Engineer: How does a nanobody grip a surface of strands and loops where acidic side chains, exposed backbone and a small hydrophobic patch lie close together? Polar groups there give up water when covered, so they need new partners. The target is the crp-type helix-turn-helix domain of ArcR, a transcriptional regulator from Staphylococcus aureus.

Target sequence: KFAKDRIIKLLCHLCQTVGYDQDEFYEIKQFLTIQLMSDMAGISRETAGHIIHELKDEKLVVKDHKNWLVSKHL

Starting nanobody: QVQLQESGGGLVQPGGSLRLSCAASGFTFSLFFMSWVRQAPGEGREWVSRISSTGRKTYYADSVKGRFTIARDNVKNTLYLLMDSLKSDDTAVYYCARLSRDRDGEFTVDYWGQGTQVTVSS

A model of the two together, with the target as the first chain:
């Protein structure tokens, strides 16, 4: 829960600062990996990977080609 | 890997109709704004129409309003431009484009198709 909140806050911050509007999603065009997310959120890579998998299953994030898209309803 | 392939162009008489198609691959088509842009001989590129990711919102340049219809099929990953009441001024290469919108609200083209020629001649 704590870790998921940190990942969500990170993604929301990225959407607000560098996101491109893609209608239902924000597109983050900057290089972003699970490792980098884990580093920025202060959690293990394994935990970050699990959280991202959950968010993908909920259709709140999508990895499309090189970029991440994040639902505006995240 | 992103590919946009236009088709359906051709020679048509004034007042005629054409349907352009743009087959999209290499990305999740349903997530993105899409657009048609045209370029007449010796001129710059002119925005024609834009459609939201779901297809619910459509936008047109004044020069084509009431005559052209943009549509998308998110199951077949295809963008369309239905052109009616064609005029000689509509002669151009028509490009399919994937857009993104920056924080200032400005649309930019991330990927272009190769274009399909439309010629309206009597």
């Amino acid at each position: 829960k704590f870790a998921k909140d940190r990942i969500i806050k990170l993604l929301c911050h990225l959407c607000q600062t560098v996101g491109y509007d893609q209608d239902e999603f924000y597109e983050i065009k900057q290089f972003l990996t699970i490792q980098l997310m884990s580093d920025m959120a202060g959690i293990s890579r394994e935990t970050a990977g699990h959280i991202i998998h959950e968010l993908k299953d909920e259709k709140l994030v999508v990895k499309d080609h090189k970029n991440w898209l994040v639902s505006k309803h995240l | 890997q992103v590919q946009l392939q236009e088709s359906g162009g051709g020679l048509v008489q004034p007042g005629g109709s054409l349907r352009l198609s743009c087959a999209a691959s290499g990305f999740t088509f349903s997530l993105f704004f899409m657009s048609w842009v045209r370029q007449a001989p010796g001129e710059g590129r002119e925005w024609v129409s834009r459609i939201s990711s779901t297809g619910r919102k459509t936008y047109y340049a004044d020069s084509v309003k009431g005559r052209f219809t943009i549509a998308r099929d998110n199951v077949k990953n295809t963008l369309y431009l239905l052109m009616d009441s064609l005029k000689s001024d509509d002669t151009a290469v028509y490009y399919c484009a994937r857009l993104s919108r920056d924080r200032d609200g400005e649309f930019t083209v991330d990927y272009w198709g190769q274009g399909t020629q439309v010629t309206v001649s009597s």

Analyst: Every structure and outcome here is a model's prediction, not an experimental measurement. Numbering runs sequentially along each chain and follows no antibody scheme. Each variant is built on, and compared with, the working design, meaning the best so far.

Engineer: What does T28I+T54D do?

Analyst: Thr28 in CDR1 hydrogen bonds to target Asp64 through both backbone and side chain, while Thr54 in CDR2 grazes target Asp23 and Glu24. Computed binding goes down. Ile28 keeps the backbone bond and trades the other for packing, and Asp54 brings a negative charge near target Asp23. Repulsion is a plausible cause, though neither replacement is isolated.

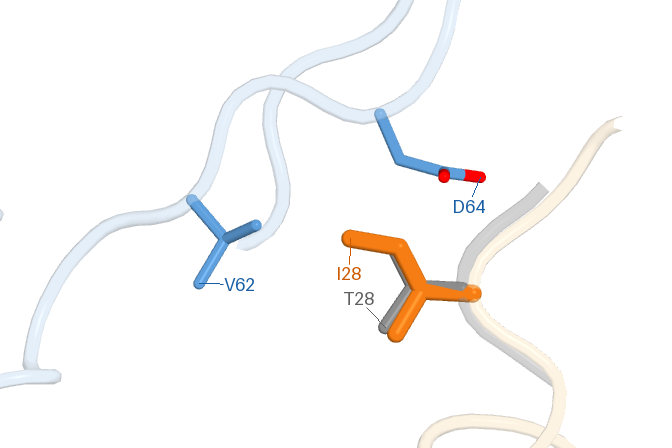
T28I near target Val62 and Asp64, with the old side chain gray, the new one orange and target residues blue. The close-ups each come from a single predicted structure, whose polar contacts are dashed; the text counts only contacts that most of the models share.

Engineer: And T28Y+D102E?

Analyst: Thr28 has its bonds to target Asp64, and Asp102 in CDR3 rests against target Tyr20. This variant ranks far lower. Tyr28 lies against target Val62 without those bonds, Glu102 hardly reaches the target, and binder Leu31 loses target Val62 and Leu69. The bulky ring may displace CDR1, but either replacement could contribute.

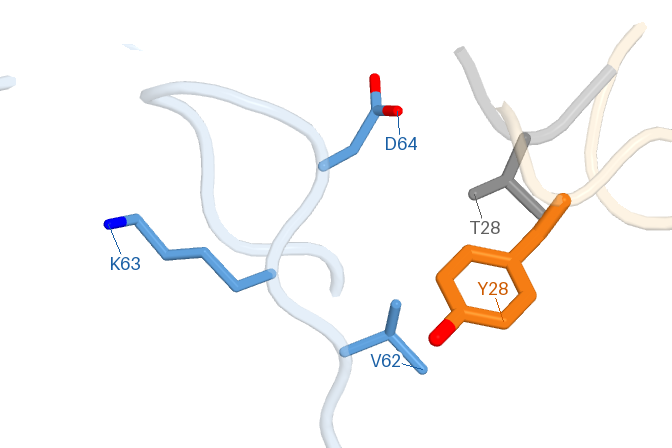
T28Y beside target Val62, Lys63 and Asp64.

Engineer: What about F32Y alone?

Analyst: Phe32 in CDR1 sits against target Gln22, Asp64 and Leu69. The variant is a far poorer predicted binder. It has no reliable modelled placement, so contacts cannot explain why an added hydroxyl costs so much here.

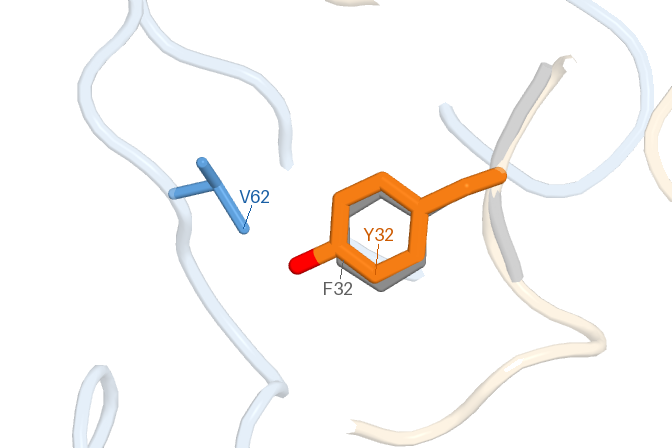
F32Y with target Val62, the old binder superimposed on the new pose.

Engineer: How does T28I+F33Y fare?

Analyst: Thr28 bonds to target Asp64; Phe33 in CDR1 covers target Gln22 and Asp23, its backbone bonding to the glutamine. Computed binding goes up slightly, making this the working design. Tyr33 preserves those contacts, Ile28 again packs against target Asp64, and binder Thr54 now meets target Glu24. Tyrosine may suit these polar surroundings, though the credit cannot be divided.

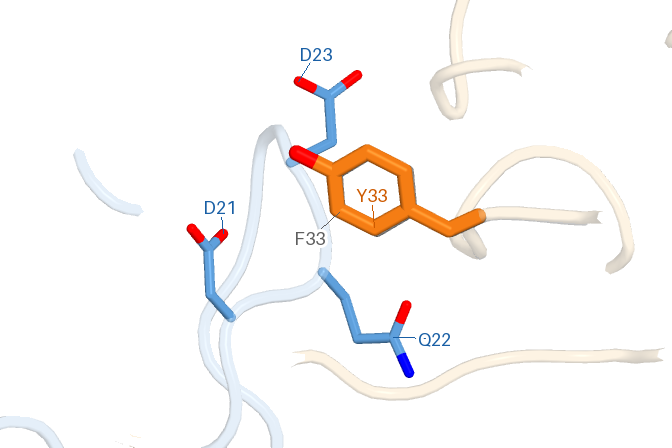
F33Y beside target Asp21, Gln22 and Asp23.

Engineer: What happens with F32H+D102V?

Analyst: Phe32 touches target Gln22, Asp64 and Leu69, and Asp102 touches target Tyr20. The pair ranks lower. His32 hydrogen bonds to target Gln22 and Asp64 but leaves Leu69, while Val102 stays against target Tyr20. Binder Arg101 also loses its salt bridge to target Asp21. The new polar bonds may not repay the lost hydrophobic packing.

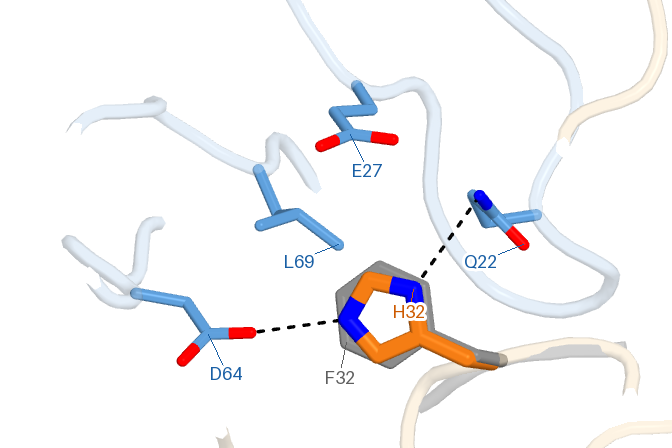
F32H among target Gln22, Glu27, Asp64 and Leu69.

Engineer: And F32Y on the current working design?

Analyst: Phe32 still lies against target Gln22, Asp64 and Leu69, now in a binder carrying Ile28 and Tyr33. The result is a better predicted binder, and it is carried forward. Tyr32 retains the packing and adds a hydrogen bond to target Asp64, which probably explains the gain. Since the same replacement ranks far lower on the starting sequence, its value appears to depend on the rest of CDR1.

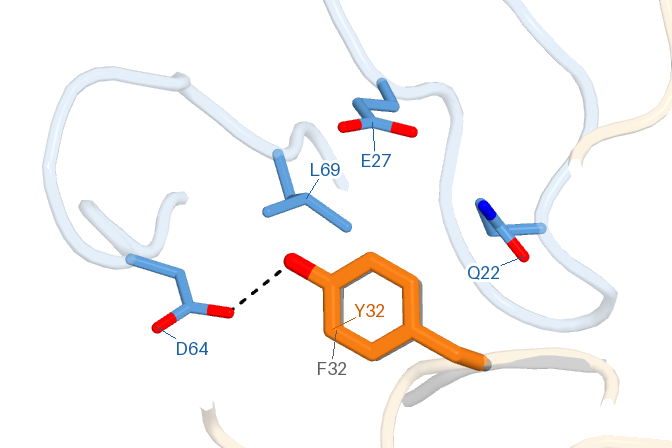
F32Y among target Gln22, Glu27, Asp64 and Leu69.

Engineer: What does S53Q do in CDR2?

Analyst: Ser53 nestles against target Asp23, bonding through both backbone and hydroxyl. Computed binding goes down sharply. No trustworthy arrangement emerges, so I can only infer that glutamine is too long for a spot where serine bonds at close range.

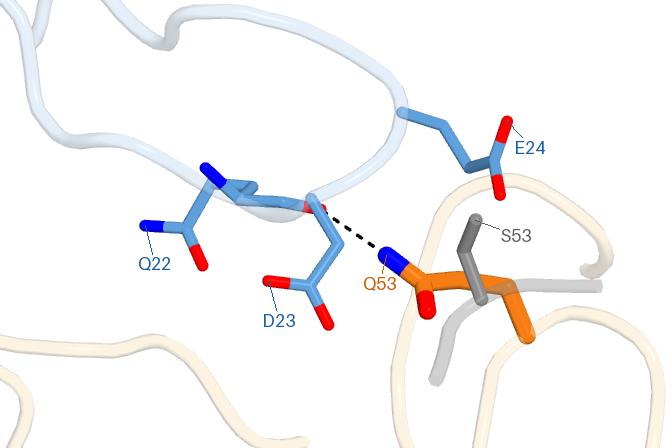
S53Q near target Gln22, Asp23 and Glu24.

Engineer: How about D102G?

Analyst: Asp102 leans on target Tyr20. The variant ranks slightly higher and becomes the working design. Gly102 scarcely meets that ring, while binder Tyr33 gains contact with target Asp21. Glycine may let CDR3 relax, or shedding a negative charge may help near an acidic surface.

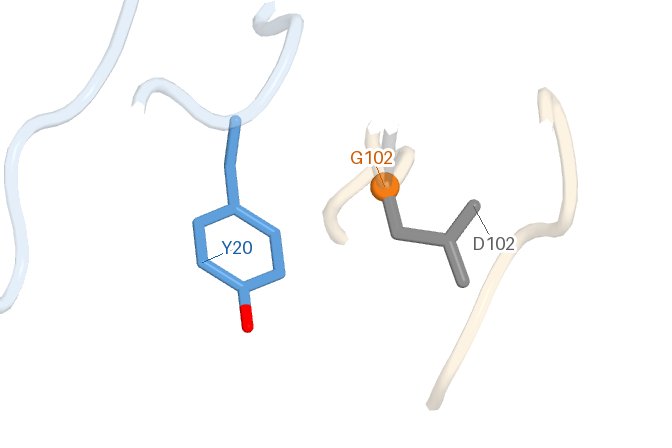
D102G beside target Tyr20.

Engineer: What comes of I28T+Y32R?

Analyst: Both Ile28 and Tyr32 touch and hydrogen bond to target Asp64, and the ring also covers target Gln22 and Leu69. This is a far poorer predicted binder. Thr28 regains its side-chain bond, and Arg32 forms salt bridges with target Glu27 and Asp64, but binder Arg98 loses its own bridge to that glutamate. Matching charges seemingly cannot replace the ring's fit, although position 28 may share the blame.

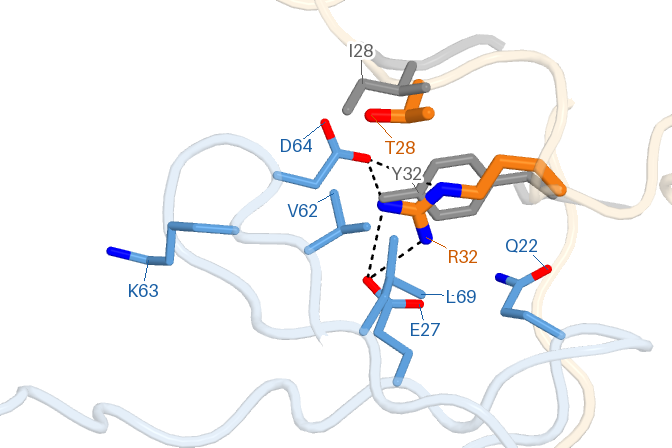
I28T+Y32R with target Gln22, Glu27, Val62, Lys63, Asp64 and Leu69.

Engineer: And Y32V+D110R?

Analyst: Tyr32 spans target Gln22, Asp64 and Leu69. Asp110 in CDR3 sits near the like-charged target Glu27 but pairs with target Lys29. The variant ranks far lower, with no dependable pose to inspect. Valine may be too short to stand in for the ring, and Arg110 could repel target Lys29.

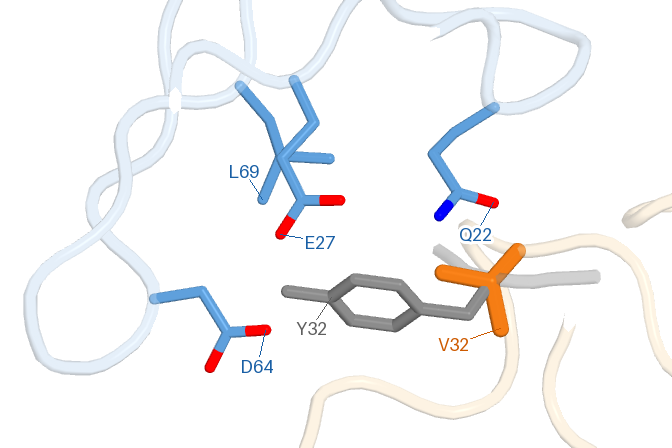
Y32V with target Gln22, Glu27, Asp64 and Leu69.

Engineer: What does R101Y change?

Analyst: Arg101 in CDR3 holds target Asp21 by packing, a salt bridge and a backbone-to-backbone hydrogen bond. Computed binding goes down. Tyr101 keeps all but the salt bridge; elsewhere, binder Arg98 loses its bridge to target Glu27, and binder Tyr32 and Tyr33 lose some packing. The cost probably combines the missing charge with these wider shifts.

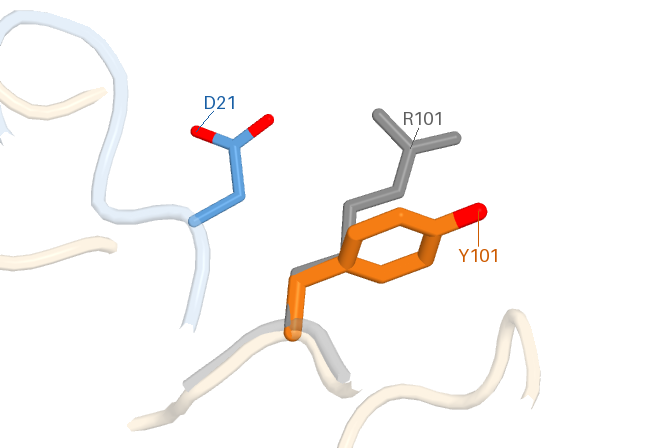
R101Y beside target Asp21.

Engineer: Where does S52G+R103H land?

Analyst: Ser52 in CDR2 only brushes target Asp23. Arg103 in CDR3 bonds to the backbone of target Gln16 and touches Thr17 beside it. The pair ranks higher, and both replacements are kept. Gly52 remains marginal, whereas His103 packs against target Gln16 and Thr17 and bonds to their backbones and that of Gly19. A compact polar ring plausibly suits this helix end, though glycine's share is unknown.

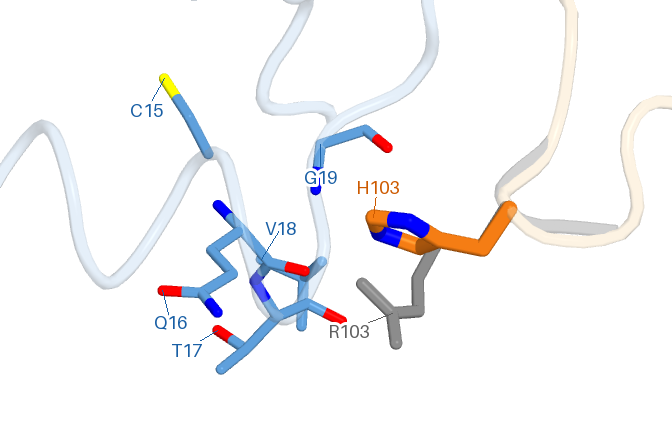
R103H beside the target stretch from Cys15 to Gly19.

Engineer: What about Y32M?

Analyst: Tyr32 packs against target Gln22, Asp64 and Leu69 and bonds to the aspartate. Methionine makes a poorer predicted binder. It still reaches target Gln22 and Leu69 but not Asp64, and binder Arg101 loses its salt bridge. A flexible hydrophobic chain apparently does only part of the ring's job.

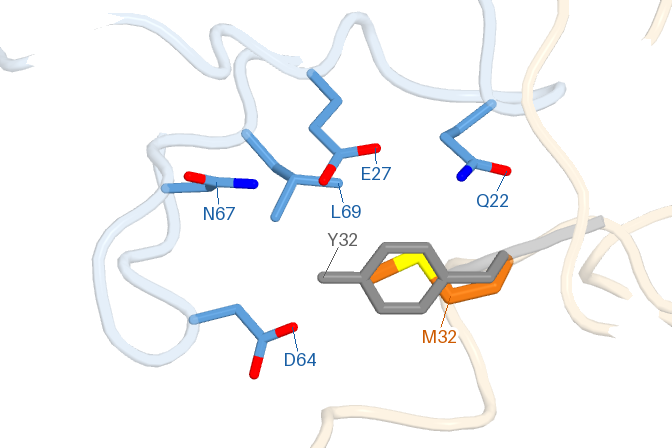
Y32M among target Gln22, Glu27, Asp64, Asn67 and Leu69.

Engineer: How does R98H+L99T compare?

Analyst: In CDR3, Arg98 pairs with target Glu27, and the Leu99 backbone bonds to target Gln22. Computed binding is about unchanged. Thr99 keeps that bond, but His98 merely skims target Gln22, and the salt bridges from binder positions 98 and 101 disappear. Those bridges may be worth little, or threonine may compensate. The working design stays as it is.

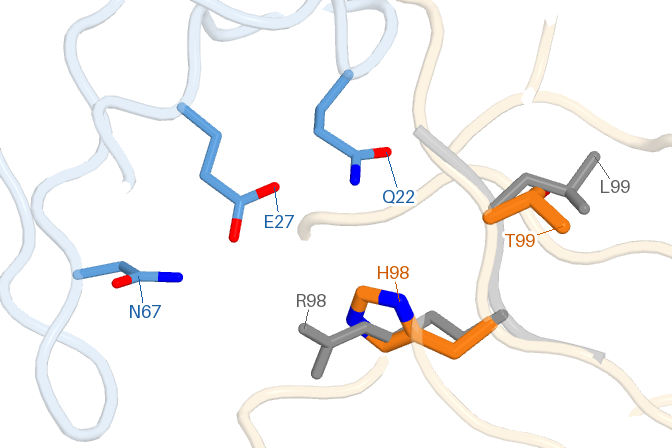
R98H+L99T near target Gln22, Glu27 and Asn67.

Engineer: And H103Y?

Analyst: His103 bonds to the target backbone at Gln16, Thr17 and Gly19. The variant probably ranks lower, though that is uncertain. Tyr103 only rests against target Gln16, suggesting that the larger ring cannot place a polar group where histidine does.

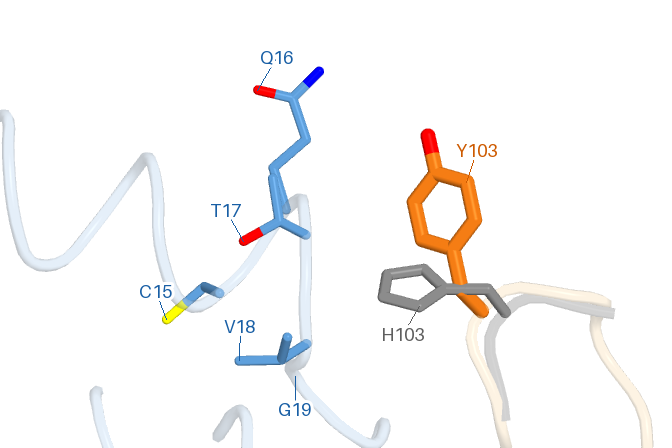
H103Y beside the target stretch from Cys15 to Gly19.

Engineer: What follows from Y33N+R101H?

Analyst: Tyr33 lies across target Asp21, Gln22 and Asp23, and Arg101 forms its salt bridge with target Asp21. Computed binding goes down. Asn33 adds hydrogen bonds to target Gln22 and the Asp21 backbone but covers less surface. His101 retains the backbone bond without the bridge. The added bonds seem not to offset the lost packing and charge, whose effects cannot be separated here.

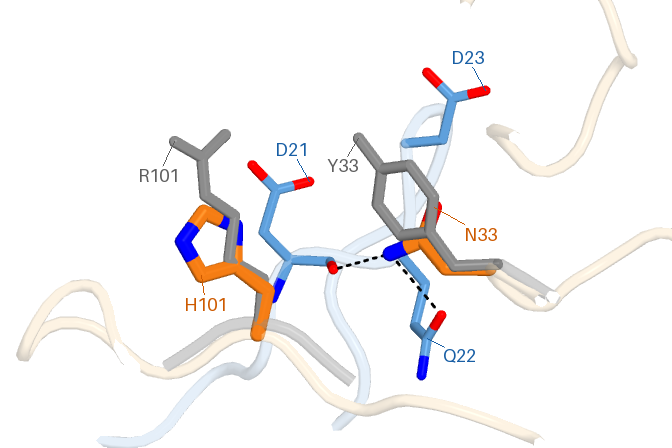
Y33N+R101H beside target Asp21, Gln22 and Asp23.

Engineer: What does L99V do?

Analyst: Leu99 meets target Gln22 through a backbone hydrogen bond. Valine gives a better predicted binder and is retained. The bond is unchanged, so the contacts do not explain the gain. A beta-branched side chain might steady the backbone of CDR3.

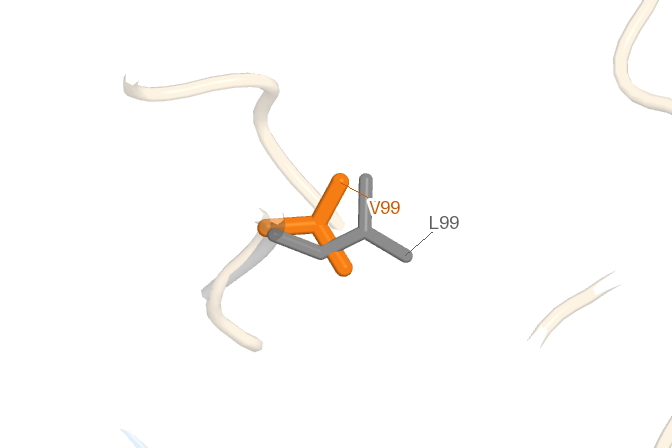
L99V, with no target residue close enough to be drawn.

Engineer: Which design ranks highest overall?

Analyst: The one carrying T28I+F32Y+F33Y+S52G+L99V+D102G+R103H. It ranks far higher than the start, and its interface is predicted with confidence.

Final sequence: QVQLQESGGGLVQPGGSLRLSCAASGFIFSLYYMSWVRQAPGEGREWVSRIGSTGRKTYYADSVKGRFTIARDNVKNTLYLLMDSLKSDDTAVYYCARVSRGHDGEFTVDYWGQGTQVTVSS

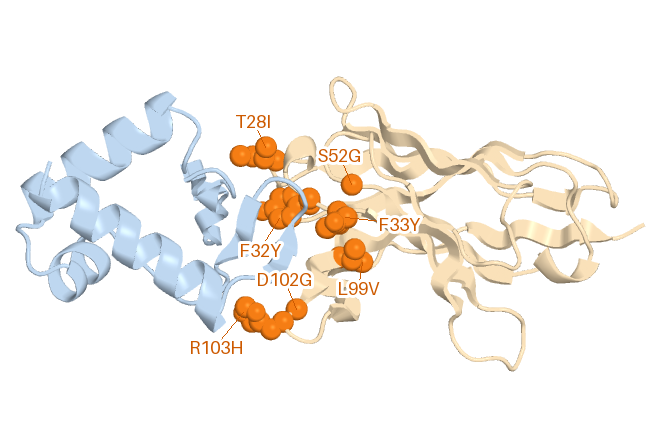
The whole final complex, with the target pale blue, the binder pale orange and side chains that differ from the start as orange spheres.

Engineer: So what does this target want from a binder?

Analyst: In CDR1, the predictions favor Leu31 on the hydrophobic patch of target Phe25, Val62 and Leu69, followed by aromatic rings at binder positions 32 and 33. Tyr32 combines packing with a bond to target Asp64, but is favored only with Ile28 and Tyr33 present. In CDR2, they favor small, hydrogen-bonding Ser53 against target Asp23.

In CDR3, they favor Val99 and Arg101, whose backbones bond to target Gln22 and Asp21 respectively, with a slight preference for Gly102 and probably His103 against the exposed target backbone. Binder Lys57, Arg98 and Asp110 form salt bridges with target Asp23, Glu27 and Lys29, though their separate worth is unknown.

The predictions disfavor glutamine at binder position 53, tyrosine at 101 and giving up the six-membered ring at 32. On weaker evidence from paired replacements, they also disfavor a bulky ring at 28, a small side chain at 33 and an acid at 54. Even on this acidic surface, variants that gain polar bonds at the expense of CDR1's ring packing rank lower.